# Reshaping a minibinder against a REP-associated tyrosine transposase

The surface this binder covers is a patch of beta strands rich in aromatic rings and histidines, bordered by a helix and by loops carrying arginines. It belongs to a REP-associated tyrosine transposase from Gammaproteobacteria. The minibinder, 94 residues long, meets it with its first two helices and the loop between them.

Target sequence: MSRYRRAHVPGATYFFTVNLLNRRSDLLVRHVDLLRETVRATRSRHPFHIDAWVVLPDHMHCVWTLPDGNADFALRWKVIKFAFARRLPKTEILTATQRSRGERGIWQRRYWEHLIQDELDYRHHVDYVHRKYAIHEHHLLTAGCFV

Starting binder: DAIEEFRDRMANQLQDILDNPDNPPDEEDIAFKMKSNLRRLASMSPEERKEVIKALRSEFTPEERRKLREKIGKLDLDGLSEEEREILRALFEN

Modelled complex:
Amino acid sequence: MSRYRRAHVPGATYFFTVNLLNRRSDLLVRHVDLLRETVRATRSRHPFHIDAWVVLPDHMHCVWTLPDGNADFALRWKVIKFAFARRLPKTEILTATQRSRGERGIWQRRYWEHLIQDELDYRHHVDYVHRKYAIHEHHLLTAGCFV
Amino acid sequence: DAIEEFRDRMANQLQDILDNPDNPPDEEDIAFKMKSNLRRLASMSPEERKEVIKALRSEFTPEERRKLREKIGKLDLDGLSEEEREILRALFEN
């Protein structure tokens, strides 16, 4: 392990799973460049460190480390989800209900959120994200994520 | 309160398991998350753990707990500690 883990405050590192509403969709992979731009813009205004992030066709897993003094991950997800959904081509929005609901028309409302407990727990979750990338040949977002 | 947030998140996951068909497409993710939940419960004090288990059990009827036991029994949950196995048993025992 490296100095990277020493920079993290225990209790401020989270694992998330966020799903599309349509679980048969490959929307996230088809628009991964938009997602990358959205995440980049969100981090500029609401900083957080990306420890690991994999994008699958219909959901994504990630580990974030939040800054001291501003650990509002719900706000960060709201901004990401809204910005991504708002910029999708109209051909991706299938019903008037989806258009009127904004992010709720694209995303499942609830997401999985897990507070990382210790070094072993951190390793388990980061390894899971990396294993999903290796198995499914999907996109990985990292701290330097948009190289 | 972090414990209350965890309890709510786990209850939502258990409800999602009840609502899913048999052999759901994300079975590996469900198994991974269940193991993570059990490790979290095992890390709590005995008093906190007992209260959370009691609260989680009360979110579901005995019939729902039986159905959860059947669905979770199909998951690949290898590698659990003895304490984690005991917690799993306590959660879904009738």

Every structure and binding effect here comes from computation, and none from experiment. Each step mutates the parent, the best design so far, and is compared with it.

## 1. Phe32Val

Phe32, on the binder's second helix, nestles against the target's Phe15, His124, His125 and Tyr128. With valine there, predicted affinity is much lower, and the binder has no reliable placement. A short, branched side chain probably cannot fill the space among these rings.

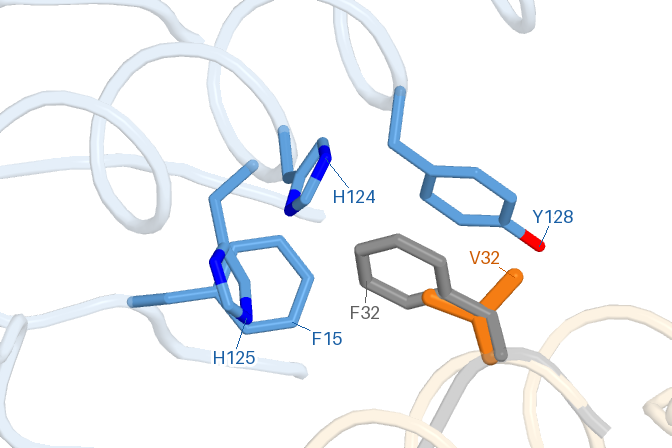
Phe32Val overlaid on the parent's pose, with the old side chain gray, the new one orange, and target residues Phe15, His124, His125 and Tyr128 blue. In every panel, a dashed line is a polar contact in that particular model; the text counts only contacts that most of the models share.

## 2. Glu28Lys and Ser36Leu

Binder Glu28 rests on the target's Tyr128 and forms a salt bridge with Lys132, while Ser36 hydrogen-bonds to target His114 and His125. Predicted affinity falls steeply, and no trustworthy pose emerges. Lysine may repel Lys132, and leucine cannot make serine's hydrogen bonds, but the two effects cannot be separated.

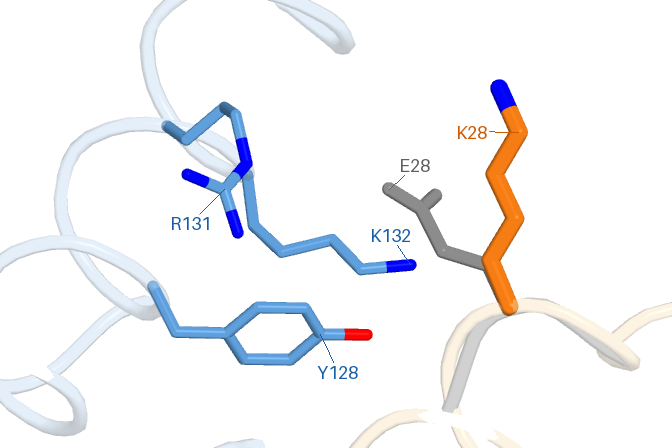
Glu28Lys overlaid on the parent's pose, near target Tyr128, Arg131 and Lys132.

## 3. Phe32Tyr

This mutation adds a hydroxyl to the binder ring that sits among target Phe15, His124, His125 and Tyr128. The result is a far lower predicted affinity and an uncertain binding mode. Being aromatic is apparently not enough: the site may lack room or a partner for the hydroxyl.

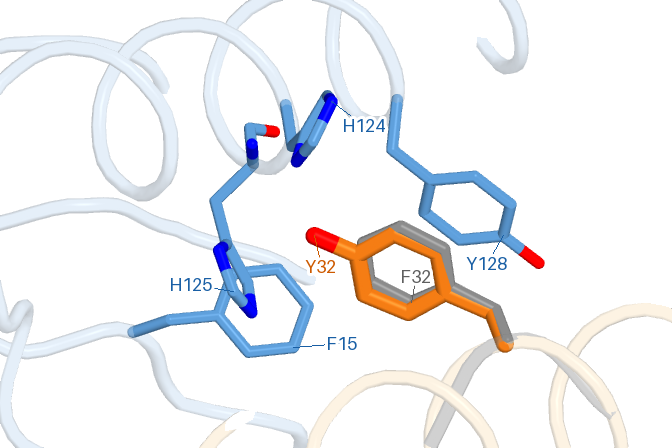
Phe32Tyr overlaid on the parent's pose, among target Phe15, His124, His125 and Tyr128.

## 4. Asp16Asn and Asp29Asn

Asp16, on the binder's first helix, only grazes target Arg110. Asp29, on the second, hydrogen-bonds to target His59, His61 and Tyr128 and pairs with Lys132. Turning both into amides leaves predicted affinity much lower, with no dependable pose. Losing the charge in Asp29's network is the likelier cause, though neither mutation is tested alone.

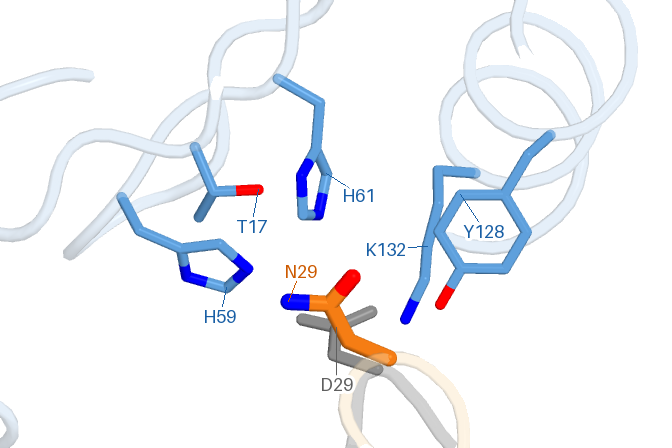
Asp29Asn overlaid on the parent's pose, near target His59, His61, Tyr128 and Lys132.

## 5. Arg9Met and Phe32Gln

Binder Arg9 makes a salt bridge with target Glu113, and Phe32 occupies the cluster around target Phe15 and Tyr128. Predicted affinity drops sharply, and the complex cannot be modelled with confidence. A polar glutamine plausibly suits that cluster poorly, but the methionine's share of the loss is unknown.

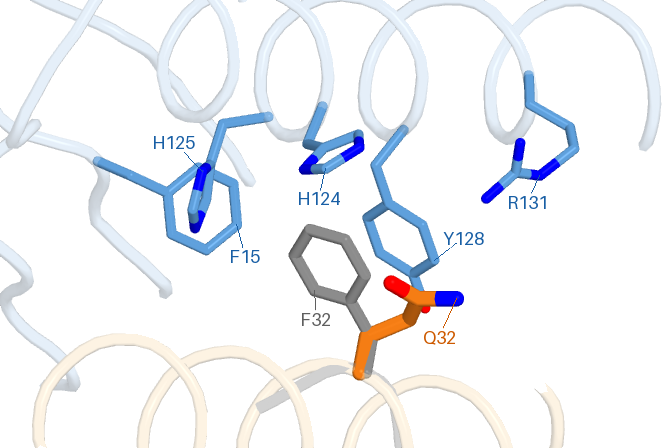
Phe32Gln overlaid on the parent's pose, among target Phe15, His124, His125 and Tyr128.

## 6. Ser36His

Now the binder's Ser36, which hydrogen-bonds to target His114 and His125, changes on its own. Predicted affinity is lower, and the pose is in doubt. Histidine can form hydrogen bonds too, so its bulk may be the problem, which would also fit the leucine in step 2.

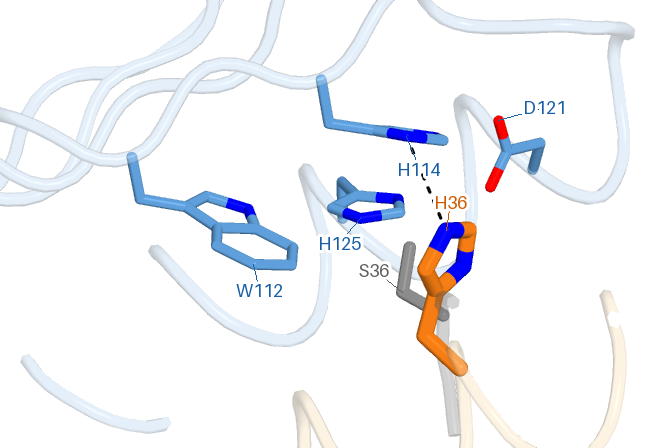
Ser36His beside target His114, Asp121 and His125.

## 7. Arg40Val

Further along the binder's second helix, Arg40 lies against target Gln117 and hydrogen-bonds to it. Valine gives a higher predicted affinity, and this design becomes the parent. The new side chain just brushes target His114 and Gln117, while binder Asp16 gains a salt bridge to target Arg110. A compact side chain may let the binder settle better than a long, flexible one does.

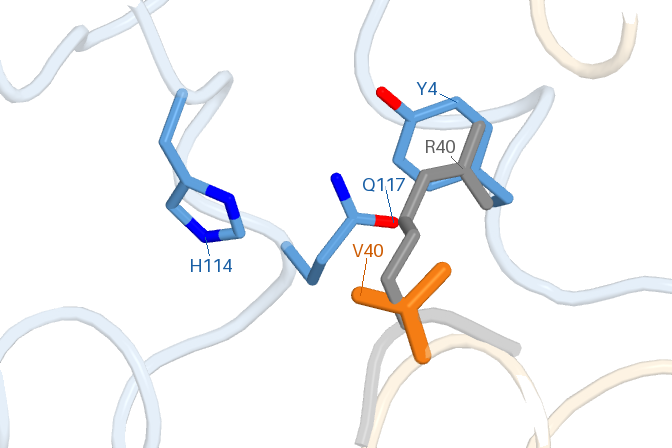
Arg40Val near target Tyr4, His114 and Gln117.

## 8. Ile3Met

Ile3, near the start of the binder's first helix, has no lasting contact with the target. Predicted affinity is about the same with methionine, so the parent stays. The pose shifts, but methionine finds no steady partner either.

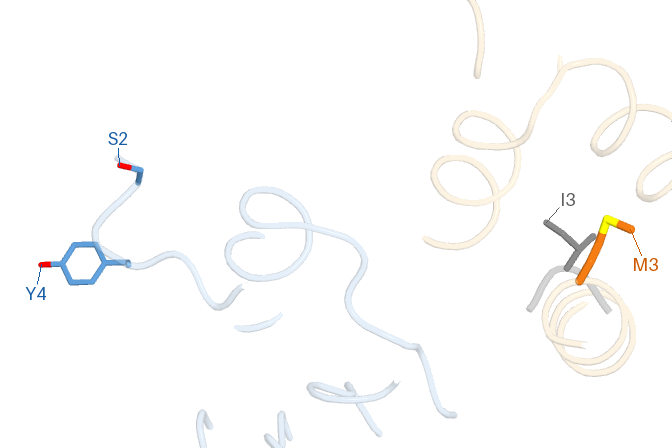
Ile3Met with target Ser2 and Tyr4.

## 9. Arg39Met

Arg39, on the binder's second helix, leans on target His124. Replacing it makes predicted affinity far lower. Methionine lies against target Gln117 and Asp121 instead. The His124 contact may matter, or arginine's charge may suit the nearby Asp121, but the contacts alone do not explain so large a loss.

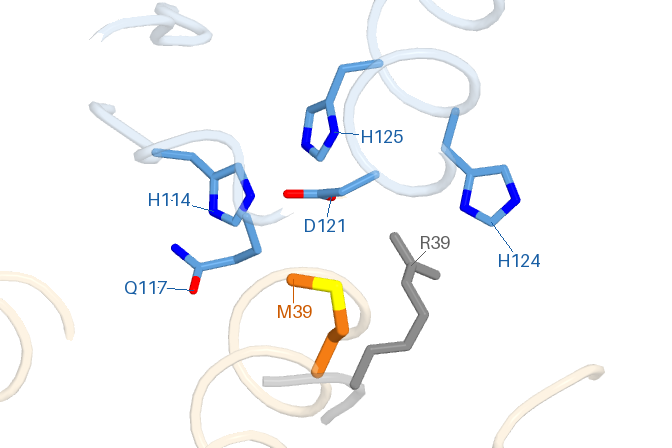
Arg39Met near target Gln117, Asp121 and His124.

## 10. Asp29Leu

Binder Asp29, the partner of target His59, His61, Tyr128 and Lys132, becomes a hydrophobic residue of similar shape. Predicted affinity is much lower, and no convincing pose remains. Leucine offers these polar groups neither charge nor hydrogen bonds. Together with step 4, this suggests that the site needs a carboxylate.

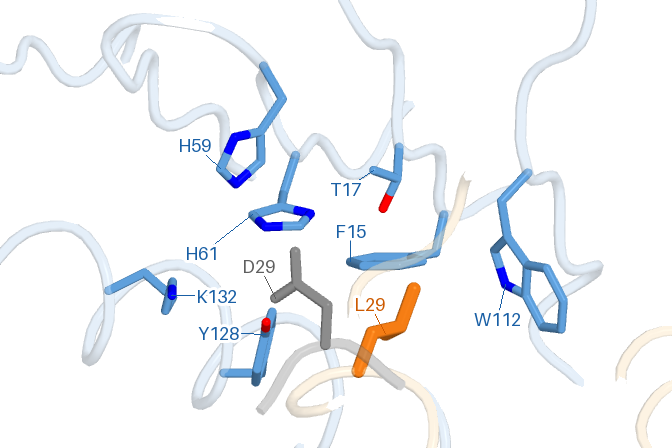
Asp29Leu facing target His59, His61, Tyr128 and Lys132.

## 11. Ser43Thr

Ser43, on the binder's second helix, makes no regular contact with the target. Threonine leaves predicted affinity essentially unchanged and is not kept. Its backbone hydrogen-bonds to that of target Arg3, while binder Arg39 loses touch with target His124. The changes may offset each other, or the His124 contact may be only part of what Arg39 contributes.

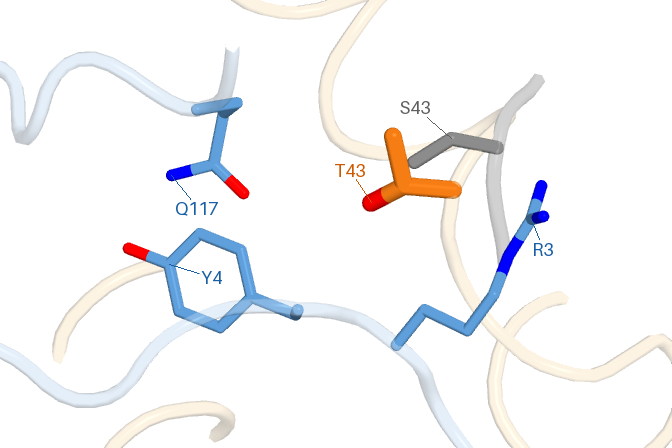
Ser43Thr near target Arg3, Tyr4 and Gln117.

## 12. Asp26Glu

In the loop between the binder's helices, Asp26 forms a salt bridge with target Arg23. Lengthening it by one carbon sends predicted affinity far lower. Glutamate pairs with target Lys132 instead, the pose shifts, and binder Glu48 picks up a hydrogen bond to target Ser2. The charge is the same, so reach probably matters: the longer acid may draw the loop out of position.

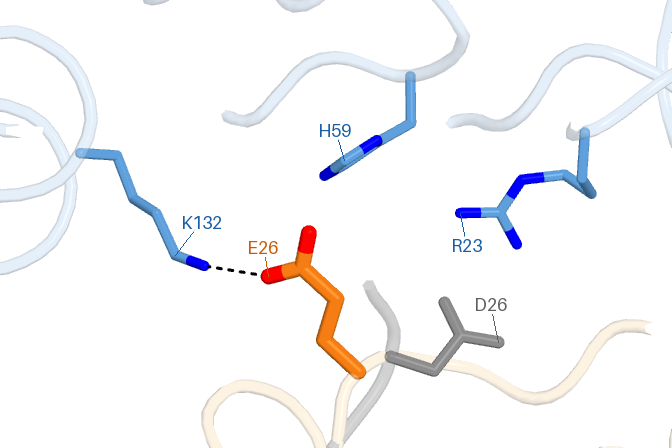
Asp26Glu with target Arg23, His59 and Lys132.

## 13. Glu5His and Arg9Gln

On the binder's first helix, Glu5 has no steady target contact, while Arg9 forms a salt bridge with target Glu113 and hydrogen-bonds to its backbone. Predicted affinity is higher, and both mutations enter the parent.

In a shifted pose, His5 rests against Glu113 and hydrogen-bonds to it. Gln9 keeps the backbone bond and also packs against target Trp112. These contacts may outweigh the lost salt bridge, though neither mutation can be credited alone.

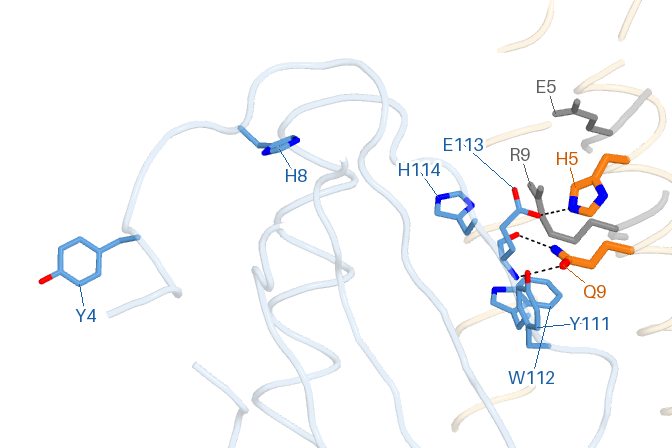
Glu5His and Arg9Gln near target Trp112 and Glu113.

## 14. Glu28Asn and Arg39Val

Binder Glu28 lies on target Tyr128 and, in this parent, forms salt bridges with Arg131 and Lys132. Binder Arg39 touches target His124. With both shortened and neutralized, predicted affinity plunges and the binder's position is unresolved. Either could be responsible, since both positions also changed in earlier large losses.

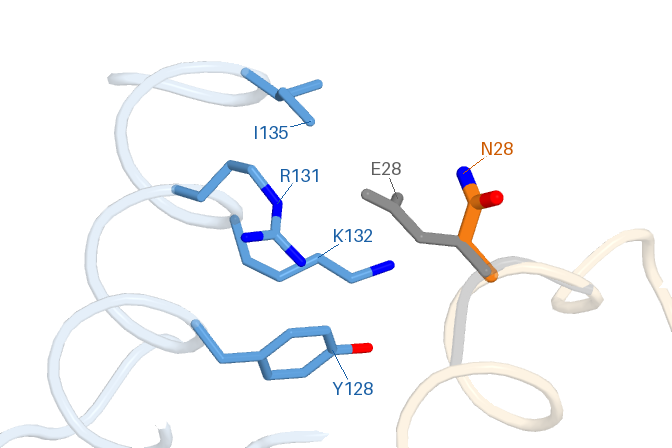
Glu28Asn near target Tyr128, Arg131 and Lys132.

## 15. Lys33His

Lys33, on the binder's second helix, hydrogen-bonds to target Thr17 and lies along Trp112. Histidine brings a higher predicted affinity and is carried forward. It keeps both contacts and adds packing against target Phe15, probably because a flat, polar ring suits aromatic neighbors and a hydroxyl alike.

The pose shifts too. Binder Gln9 moves from target Trp112 to pack on Glu113, Gln13 hydrogen-bonds to the Glu113 backbone, and Asp16 settles against target Arg110. Binder His5 lets go of Glu113.

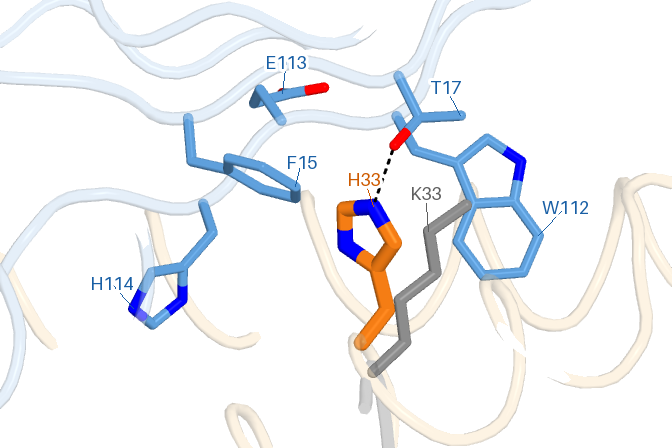
Lys33His among target Phe15, Thr17 and Trp112.

## 16. Asn23Glu

Asn23, in the binder's loop, touches target Arg23 and hydrogen-bonds to the backbone of Leu21, while its own backbone bonds to target Gln108. Predicted affinity hardly moves, and the parent is retained. Glutamate keeps only the Gln108 bond, which suggests that the asparagine side chain adds little.

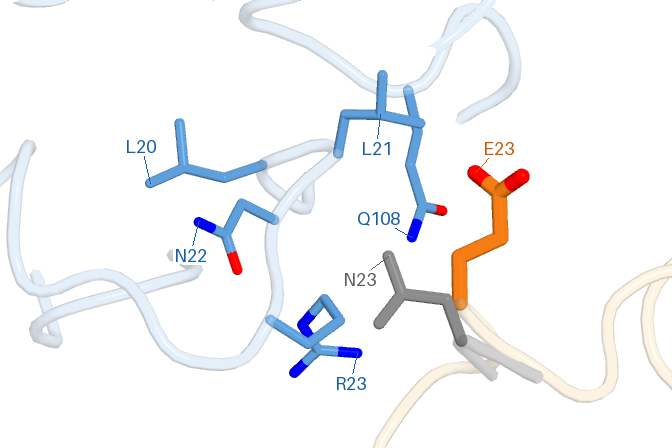
Asn23Glu beside target Leu21, Arg23 and Gln108.

## 17. Ile17Glu

Ile17, on the binder's first helix, sits against target Trp112. With glutamate, predicted affinity is much lower. The new residue makes no steady contact and the pose shifts: binder Asp16 leaves Trp112, and Gln13 loses its bond to the target's Glu113 backbone. Binder Ala2, His5 and Asn12 gain contacts with target Tyr4, Glu113 and Arg110, respectively, but apparently cannot make up for the hydrophobic cover lost from the tryptophan.

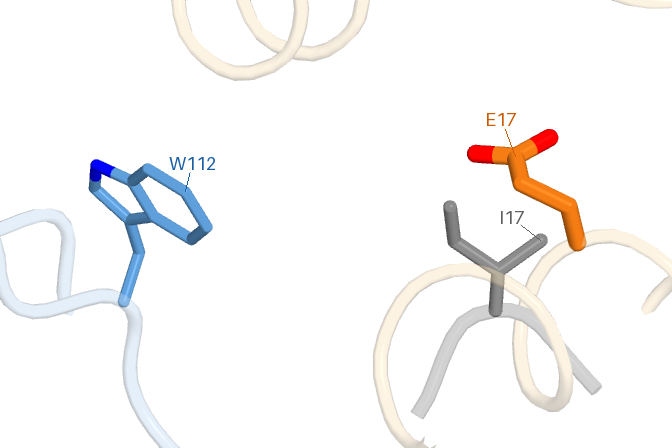
Ile17Glu with target Trp112.

## The final design

The best design comes from step 15 and carries Glu5His, Arg9Gln, Lys33His and Arg40Val. Its predicted affinity is far higher than that of the starting binder, and its interface is modelled with confidence.

Final binder: DAIEHFRDQMANQLQDILDNPDNPPDEEDIAFHMKSNLRVLASMSPEERKEVIKALRSEFTPEERRKLREKIGKLDLDGLSEEEREILRALFEN

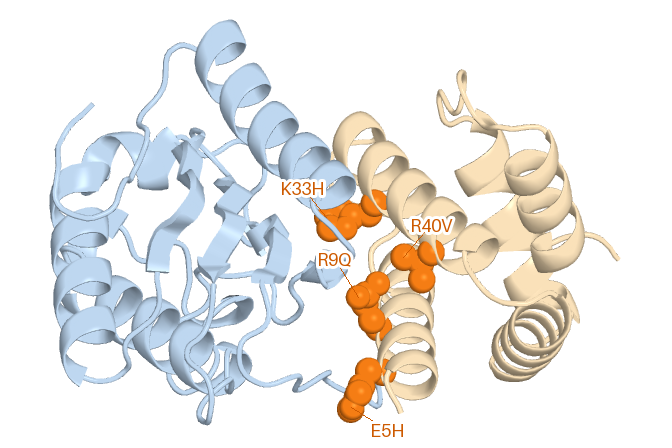
The whole final complex, with the target pale blue, the binder pale orange, and side chains that differ from the start as orange spheres.

## What this target wants

The predictions favor an interface built on the binder's second helix. Phenylalanine at 32 fits among target Phe15, His125 and Tyr128, and histidine at 33 reaches target Phe15, Thr17 and Trp112. Position 36 appears to need a small polar side chain. Arginine is favored at 39, for less certain reasons, and compact valine at 40.

They also favor precisely placed acids on the binder: Asp26 toward target Arg23, and Asp29 toward target His59, His61, Tyr128 and Lys132. Glu28 pairs with target Arg131 and Lys132, though it is never changed alone. On the binder's first helix, hydrophobic Ile17 covers target Trp112, Asp16 meets target Arg110, and neutral polar Gln9 and Gln13 lie along target Glu113. Gln9 is favored in combination with His5, which has no steady contact in the final pose.

In the binder, the predictions argue against shrinking Phe32 or making it more polar, enlarging Ser36, neutralizing Asp29, lengthening Asp26 or putting an acid at 17. Positions 3, 23 and 43 tolerate the mutations tried, with no predicted gain.